# Engineering a nanobody against biotin carboxyl carrier protein

The starting design was a 115-residue nanobody (VHH) modelled against the biotin carboxyl carrier protein of acetyl-CoA carboxylase from Eubacteriales. All structures and binding effects described here were predicted by computation, and none was measured in a laboratory.

Target sequence: MEFDKIVKLIHAVGESGLSEFSFEEGALKISMRGGEKQGKTVEFLPKAVEIKEEIKEKTAVITGKTVKSPLVGTFYAAPSPEAETFVKKGDTVKKGQVLGIVEAMKLMNEIESEYDGVVEDILIGNEDTVEYGQPLFVIA

Starting nanobody sequence: QVQLVESGGGLVQAGGSLRLSCAASGFTVSHAMPAWYRQAPGKEREWVAAITGRSGVTKYADSVKGRFTISRDNAKNTVYLQMNSLKPEDTAVYYCYVLGGGDYWGQGTQVTVSA

Predicted complex (target, then binder):
């Protein structure tokens, strides 16, 4: 099935006011549930704001720019098990400097600093699993 | 299939030099982390040097810093170890090693440094 036709179907279902839609043709099966619109969020807004502000406060307390994982994989802090780590907390780094490696699908992805600065914190351990967008380093 | 083939070993007098090569197949060195290890008779295998395939960041064991240089040629899919100012204590079997996707070892090449 062509992607353009799928997008058109999604729009048509969304505009129809249906909360659920199912379609089956041959081996192709498409099921959709429309999201219920939650127009009343006042009681949830204080909790969501509290959680968001708490997250912001902790992020702001970590005073710096983060380097995040570009993909899901396994993190390595050194180029070999016995080697010194690429960086340590307190090291001065330059933009483009390798900070670590994320292995995905048997490929080693070198994670470079996006900033000049000092490694304020290292948020991940050697051989830990990481997720897309997960903060790995704080550069101050 | 991943294959690592070391070459360049041999007998050399103290103070001499050798260049080891590790030809890789079944994976791309630029997306790997190659390293060299060595094992002297009666001793455990020890790490010597490592390099990141893409950026070429190098690390060395203290016992070889300033004397050995690891490098790679991504066009030839090959890793090198240039060994200068060799000492009798550098006598060992040298192994090529690649971290990533299953930890691959070469079969080793003998280096013997005579006094």
């Amino acid at each position: 099935m062509e992607f353009d036709k799928i997008v058109k179907l999604i729009h048509a279902v969304g505009e129809s006011g249906l909360s659920e839609f199912s379609f089956e043709e041959g081996a192709l099966k498409i099921s959709m549930r429309g999201g219920e619109k939650q127009g009343k969020t006042v009681e949830f807004l204080p909790k969501a704001v509290e959680i968001k502000e708490e997250i912001k406060e902790k992020t702001a307390v970590i005073t710096g720019k983060t380097v995040k994982s570009p993909l899901v994989g396994t993190f390595y802090a050194a180029p070999s098990p016995e080697a010194e780590t690429f960086v340590k907390k307190g090291d001065t780094v330059k933009k483009g400097q390798v900070l670590g490696i994320v292995e995905a699908m048997k490929l080693m992805n070198e994670i470079e600093s996006e900033y000049d600065g000092v490694v304020e914190d290292i948020l991940i351990g050697n051989e830990d699993t990481v997720e897309y967008g997960q903060p790995l380093f704080v550069i101050a | 299939q991943v294959q690592l083939v070391e070459s360049g070993g041999g007998l050399v007098q103290a103070g001499g030099s050798l260049r080891l090569s590790c030809a890789a197949s079944g994976f791309t060195v630029s997306h790997a982390m190659p390293a060299w290890y060595r094992q002297a008779p009666g001793k455990e295998r020890e790490w010597v040097a490592a390099i990141t395939g893409r950026s070429g960041v190098t690390k060395y064991a203290d016992s070889v810093k300033g004397r050995f240089t690891i490098s790679r040629d991504n066009a030839k899919n090959t890793v090198y170890l240039q060994m200068n100012s060799l000492k009798p204590e550098d006598t060992a079997v040298y192994y090529c090693y690649v971290l990533g996707g299953g930890d691959y070892w070469g079969q080793g090449t003998q280096v013997t440094v005579s006094a």

Residues are numbered sequentially along each chain, not by an antibody scheme. In CDR1, H31 lay against target L107 and formed a backbone-to-backbone hydrogen bond with target M108, while M33 covered target P79, I101 and M108. In CDR2, T52, R54 and S55 hydrogen-bonded to target E110, and R54 formed a salt bridge with target E112. Nearby, the binder's A50, V57 and K59 rested on a surface made of target P79, A83, F86 and V98. Framework residues Y37 and W47 met the target loop around S80 and E82, and CDR3 reached target M108 and E103.

## Step 1: T52->P and S55->M

With the CDR2 mutations T52->P and S55->M, predicted binding was weaker. Both original residues had hydrogen-bonded to target E110, and T52 had also leaned on target F86. The variant could not be placed reliably, so its contacts were unknown. Neither new side chain offers a hydroxyl to a carboxylate, which may explain the loss, though the two effects could not be separated. The starting sequence remained the working design.

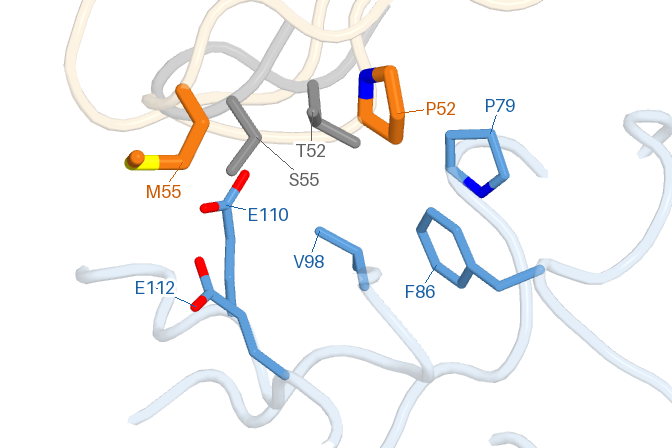
T52->P and S55->M near target F86 and E110, with old side chains in gray, new ones in orange and target residues in blue. Only one of the repeated predictions is pictured each time, with dashes for its possible hydrogen bonds; the text goes by what most predictions agree on, which may be fewer bonds.

## Step 2: K59->R and L99->H

Combining K59->R in CDR2 with L99->H in CDR3 increased predicted affinity. R59 kept the lysine's contacts with target P79 and A83 and added hydrogen bonds to the target backbone at E84, T85 and F86. Arginine's broad guanidinium group is well suited to a cluster of backbone carbonyls. H99 stayed against target M108 and also reached target Y76.

Elsewhere, binder Y37 lost its hydrogen bond to target S80, and binder G101 exchanged one with target E103 for one with the backbone of target K106. Either mutation could have supplied the gain, and both entered the working design.

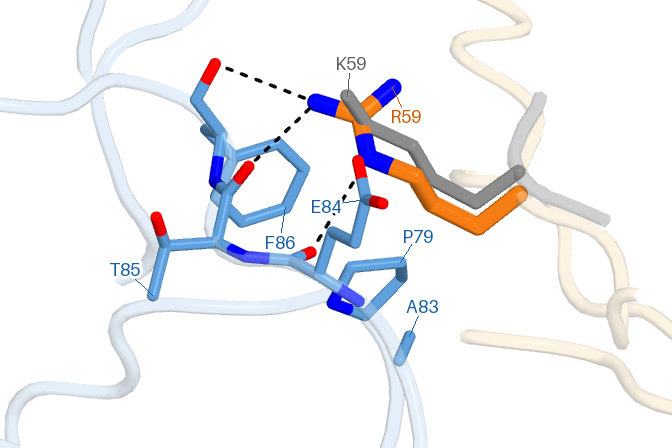
K59->R beside target P79, A83, E84, T85 and F86.

## Step 3: M33->I and R54->P

The pairing of M33->I in CDR1 and R54->P in CDR2 was predicted to destabilize the complex severely. M33 had covered a hydrophobic patch, and R54 had engaged target E112 through its charge and target E110 partly through its backbone. No dependable model of the new complex emerged. Proline lacks a backbone NH and may have disrupted the hold on E110, but isoleucine could also have contributed. Both were discarded.

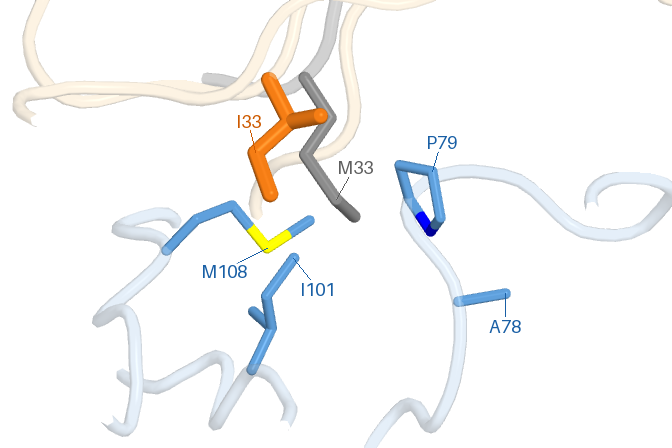
M33->I among target A78, P79, I101 and M108.

## Step 4: G101->P

The CDR3 mutation G101->P was expected to enhance affinity. The glycine had shared a backbone hydrogen bond with target K106, whereas the proline only grazed that residue, so the contacts did not explain the gain. Proline restricts backbone motion and may have held CDR3 in a suitable shape. It was carried forward.

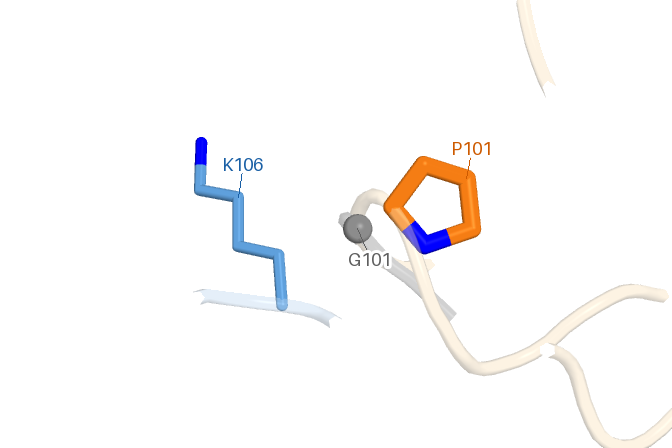
G101->P next to target K106.

## Step 5: R54->Y and G100->D

When R54->Y in CDR2 was joined by G100->D in CDR3, predicted affinity decreased sharply. R54 had lain against target E110 and bonded to it through the backbone, while binder G100 had skimmed target E103, K106, L107 and M108. The variant's position was uncertain. Removing a positive charge and adding a negative one plausibly suited this acidic surface poorly, as might the bulk added in place of glycine. Neither mutation was kept.

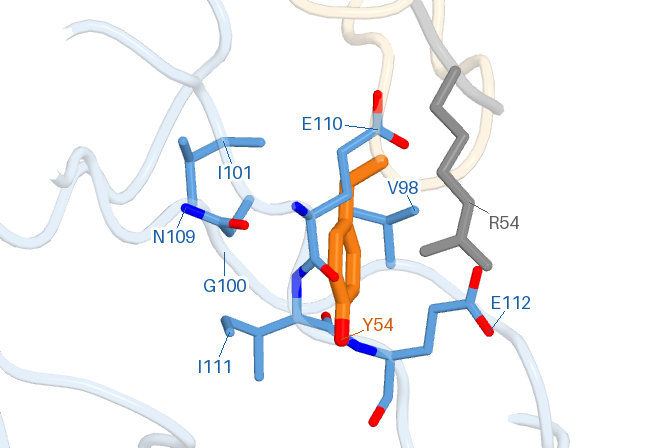
R54->Y near target V98, E110 and E112, with the variant superimposed on the earlier design's pose.

## Step 6: R54->K

Predicted binding was essentially unchanged by R54->K. Lysine reproduced the arginine's backbone hydrogen bond and side-chain contact with target E110, and it preserved the positive charge. The guanidinium group therefore seemed dispensable at this CDR2 position. The working design retained R54.

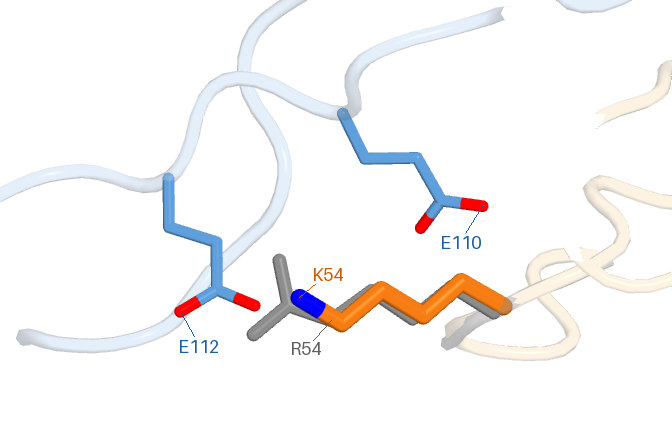
R54->K beside target E110 and E112.

## Step 7: V57->P

Introducing V57->P into CDR2 made predicted binding much weaker. Valine had supplied a compact hydrophobic contact with target F86 and V98, and the proline variant had no convincing bound arrangement. Proline is also small and nonpolar, so its backbone constraint and different shape were the likelier problems. V57 stayed.

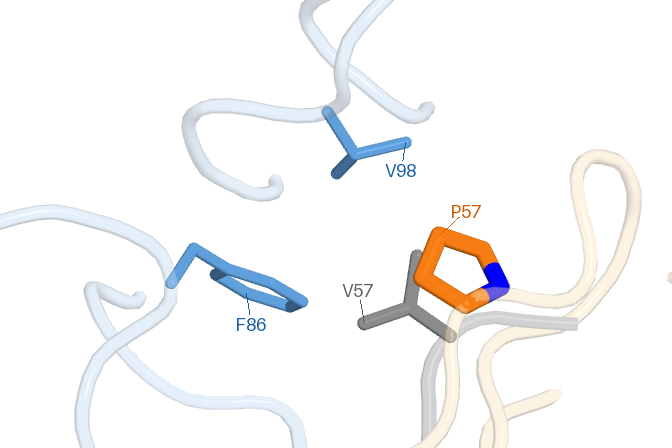
V57->P with target F86 and V98.

## Step 8: R59->E

The charge reversal R59->E in CDR2 was expected to reduce affinity greatly. Arginine had hydrogen-bonded to the backbone of target E84, T85 and F86, and no trustworthy contacts could be assigned to its replacement. A carboxylate cannot donate hydrogen bonds to carbonyls and would probably be repelled by this acidic loop. The working design kept R59.

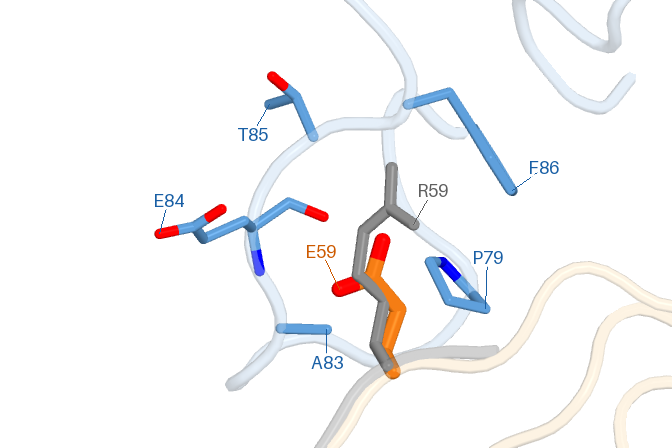
R59->E near target P79, A83, E84, T85 and F86, with the variant overlaid on the earlier design's pose.

## Step 9: G100->S

In CDR3, G100->S was predicted to destabilize the complex strongly. The glycine had made only glancing contact with target E103, K106, L107 and M108, yet the serine variant could not be positioned with confidence. The site may leave no room for a side chain, or the loop may need backbone angles that favor glycine. The mutation was dropped.

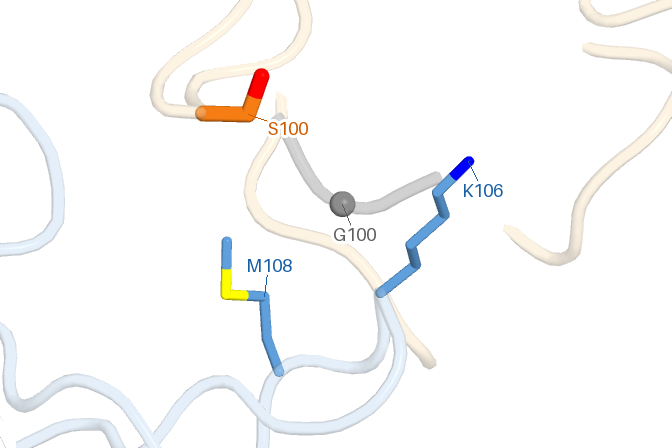
G100->S near target K106 and M108, with the variant set onto the earlier design's pose.

## Step 10: T52->F

Predicted affinity decreased steeply with T52->F in CDR2. Threonine had served two neighbors, touching target F86 and hydrogen-bonding to target E110. The new binding geometry was unresolved, but phenylalanine has no hydroxyl and was probably too large. Together with step 1, this suggested a preference for a small polar residue, and T52 was retained.

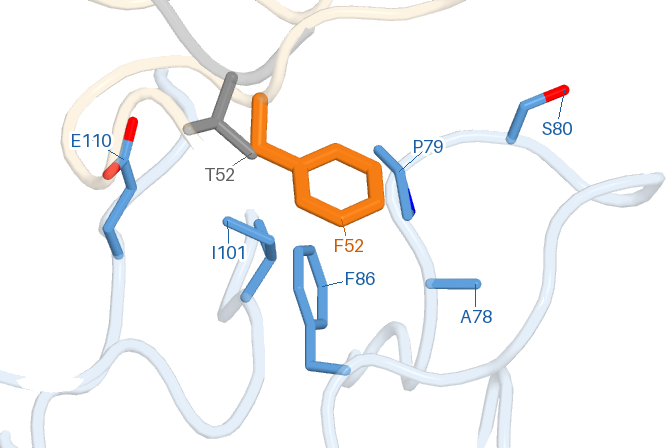
T52->F among target P79, F86, I101 and E110, with the variant superimposed on the earlier design's pose.

## Step 11: D103->H

The mutation D103->H in the binder's CDR3 gave stronger predicted binding. Neither residue made a lasting contact with the target, so no direct interaction accounted for the result. Removing a negative charge may have eased repulsion from the acidic target or altered the loop's preferred shape. H103 joined the working design.

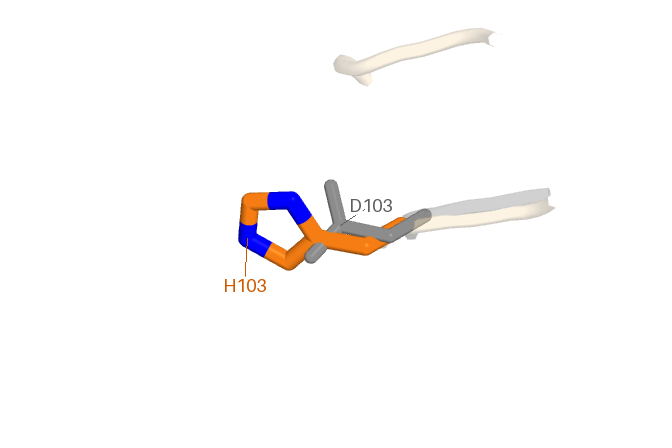
D103->H in the binder, with no target residue close enough to be drawn.

## Step 12: P101->N

Making P101->N in CDR3 was expected to reduce affinity. Asparagine settled against target K106, which proline had only brushed, but binder R54 lost a hydrogen bond to the backbone of target E110. The closer local contact apparently failed to offset that loss or a more flexible loop. P101 remained.

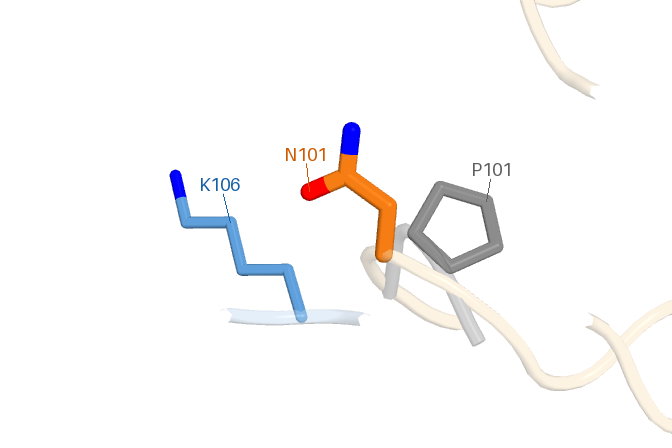
P101->N beside target K106.

## Step 13: M33->V

The CDR1 mutation M33->V was predicted to stabilize the complex. Methionine had reached target Y76, P79, I101 and M108, while valine touched only P79 and M108. Extent of contact thus did not explain the gain. A short, branched side chain may have fitted the hydrophobic patch with less strain or less loss of mobility.

Because valine resembles isoleucine, the result also cast suspicion on R54->P in step 3, without proving it responsible. V33 was adopted.

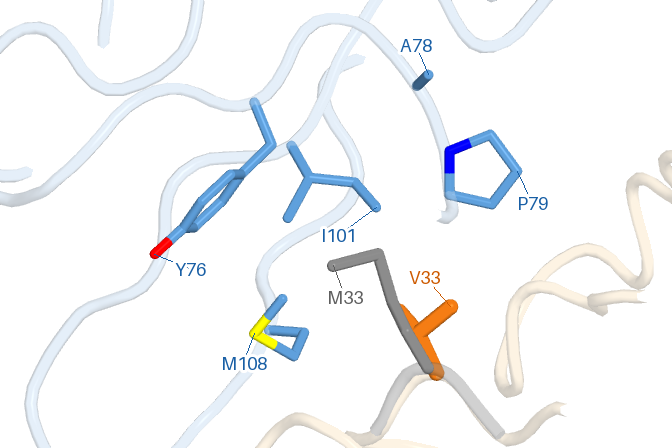
M33->V among target Y76, P79, I101 and M108.

## Step 14: G100->D

On its own, G100->D made predicted binding far weaker. The CDR3 glycine had sat at the fringe of target E103, K106, L107 and M108, and the variant yielded no reliable complex. Repulsion from E103 was possible, but neutral serine had also fared badly, so losing glycine itself was the simpler explanation. This mutation could have sufficed for the decline in step 5, leaving the effect of R54->Y unknown. G100 was kept.

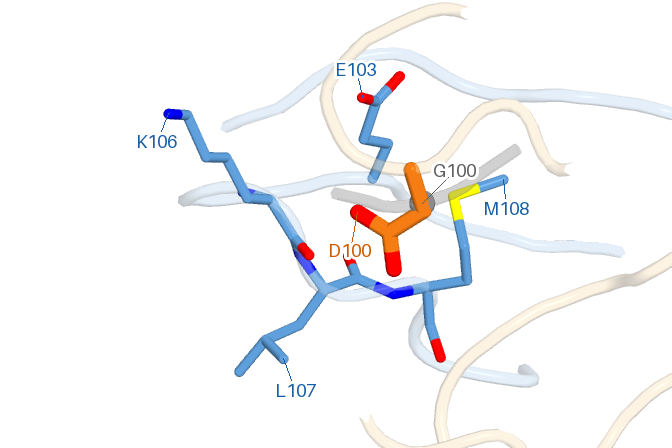
G100->D near target E103, K106, L107 and M108, with the variant overlaid on the earlier design's pose.

## Step 15: S55->A

Trimming CDR2 with S55->A left predicted affinity about the same. Alanine lost the side-chain hydrogen bond to target E110 but preserved the one made by the backbone. The hydroxyl appeared to add little, perhaps because neighboring binder groups already satisfied the carboxylate. The working design continued with S55.

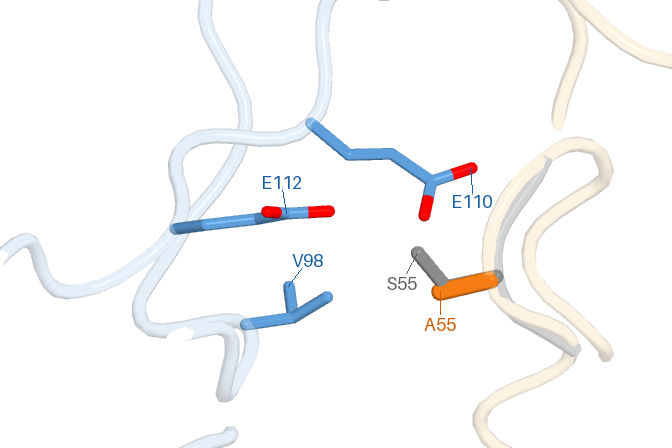
S55->A near target V98, E110 and E112.

## Step 16: G53->L and S55->N

Together, G53->L and S55->N were predicted to destabilize the complex markedly. Both original CDR2 residues had directed backbone hydrogen bonds at target E110, and the variant's placement was too doubtful to interpret. Since the serine hydroxyl had seemed expendable, added bulk or a distorted turn was a likelier cause, though neither mutation was tested alone. Both were set aside.

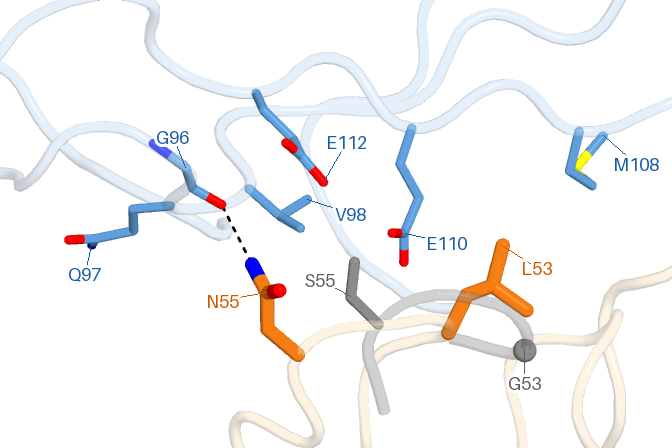
G53->L and S55->N near target V98, M108, E110 and E112.

## Step 17: V57->W

The CDR2 mutation V57->W was expected to reduce affinity substantially. Tryptophan still contacted target F86 and V98, but other parts of the interface shifted. Binder Y37 no longer rested against target E82, nor binder W47 against target S80 and E82. Meanwhile, binder V33 gained contact with target I101, and binder Y97 with target S80 and P81. The large ring probably tilted the nanobody away from its original framework contacts. Valine was retained.

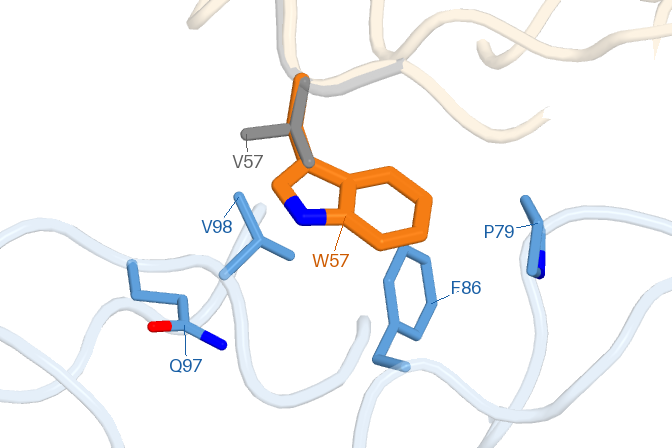
V57->W near target P79, F86, Q97 and V98, with the old binder superimposed on the new pose.

## Step 18: P101->E

With P101->E in CDR3, predicted affinity decreased greatly. Glutamate lay more fully against target K106 than proline had, but formed no salt bridge with it, and binder R54 lost its salt bridge to target E112. As with asparagine, giving up proline's rigidity may have been costly, and the negative charge may have deepened the loss. The working design was unchanged.

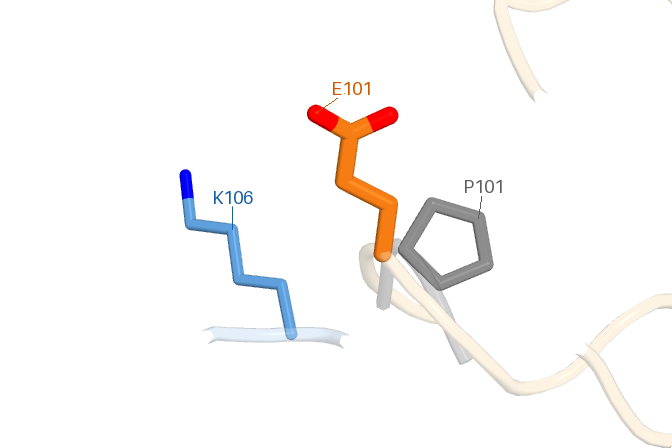
P101->E next to target K106.

## The final design

The best design was the one reached in step 13, carrying M33->V, K59->R, L99->H, G101->P and D103->H.

Final nanobody sequence: QVQLVESGGGLVQAGGSLRLSCAASGFTVSHAVPAWYRQAPGKEREWVAAITGRSGVTRYADSVKGRFTISRDNAKNTVYLQMNSLKPEDTAVYYCYVHGPGHYWGQGTQVTVSA

Its predicted binding was far stronger than that of the starting design, and its interface was modelled with confidence. In this model, binder H99 also hydrogen-bonded to target E103, and binder W47 to target S80.

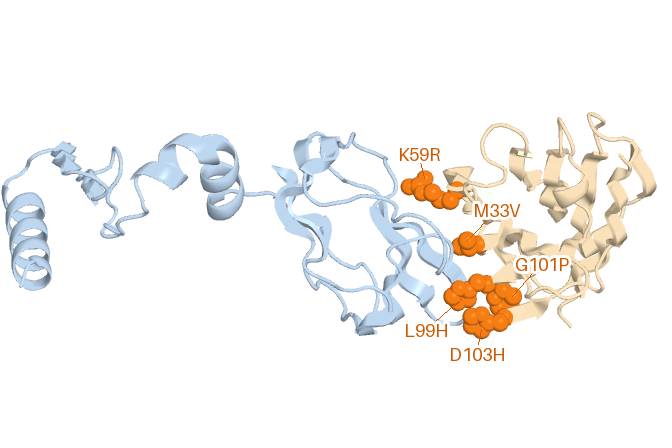
The whole final complex, with the target in pale blue, the binder in pale orange and side chains that differ from the start as orange spheres.

## What this target wants from a binder

The predictions favored a CDR2 turn that surrounded target E110 with hydrogen bonds, using the small hydroxyl-bearing T52 and the backbone of binder residues 53 to 55. Arginine or lysine served at position 54, and serine or alanine at 55. At binder position 59, they favored arginine, a positive donor able to reach the backbone of target E84 to F86.

Compact hydrophobic side chains suited the nonpolar patches, with binder V33 on target P79 and M108 and binder V57 on target F86 and V98. The binder's H31, Y37, W47 and A50 made supporting contacts but were never varied, and H99, against target Y76 and M108, was never tested alone. Elsewhere in CDR3, the predictions preferred glycine at 100, proline at 101 and histidine over aspartate at 103, although these residues had little or no contact with the target.

The predictions disfavored acidic residues at binder positions 59, 100 and 101, large aromatic rings at 52 and 57, and even a small side chain at 100. Every variant that placed proline in CDR2 or replaced G53 also had weaker predicted binding, though among those mutations only V57->P was examined in isolation.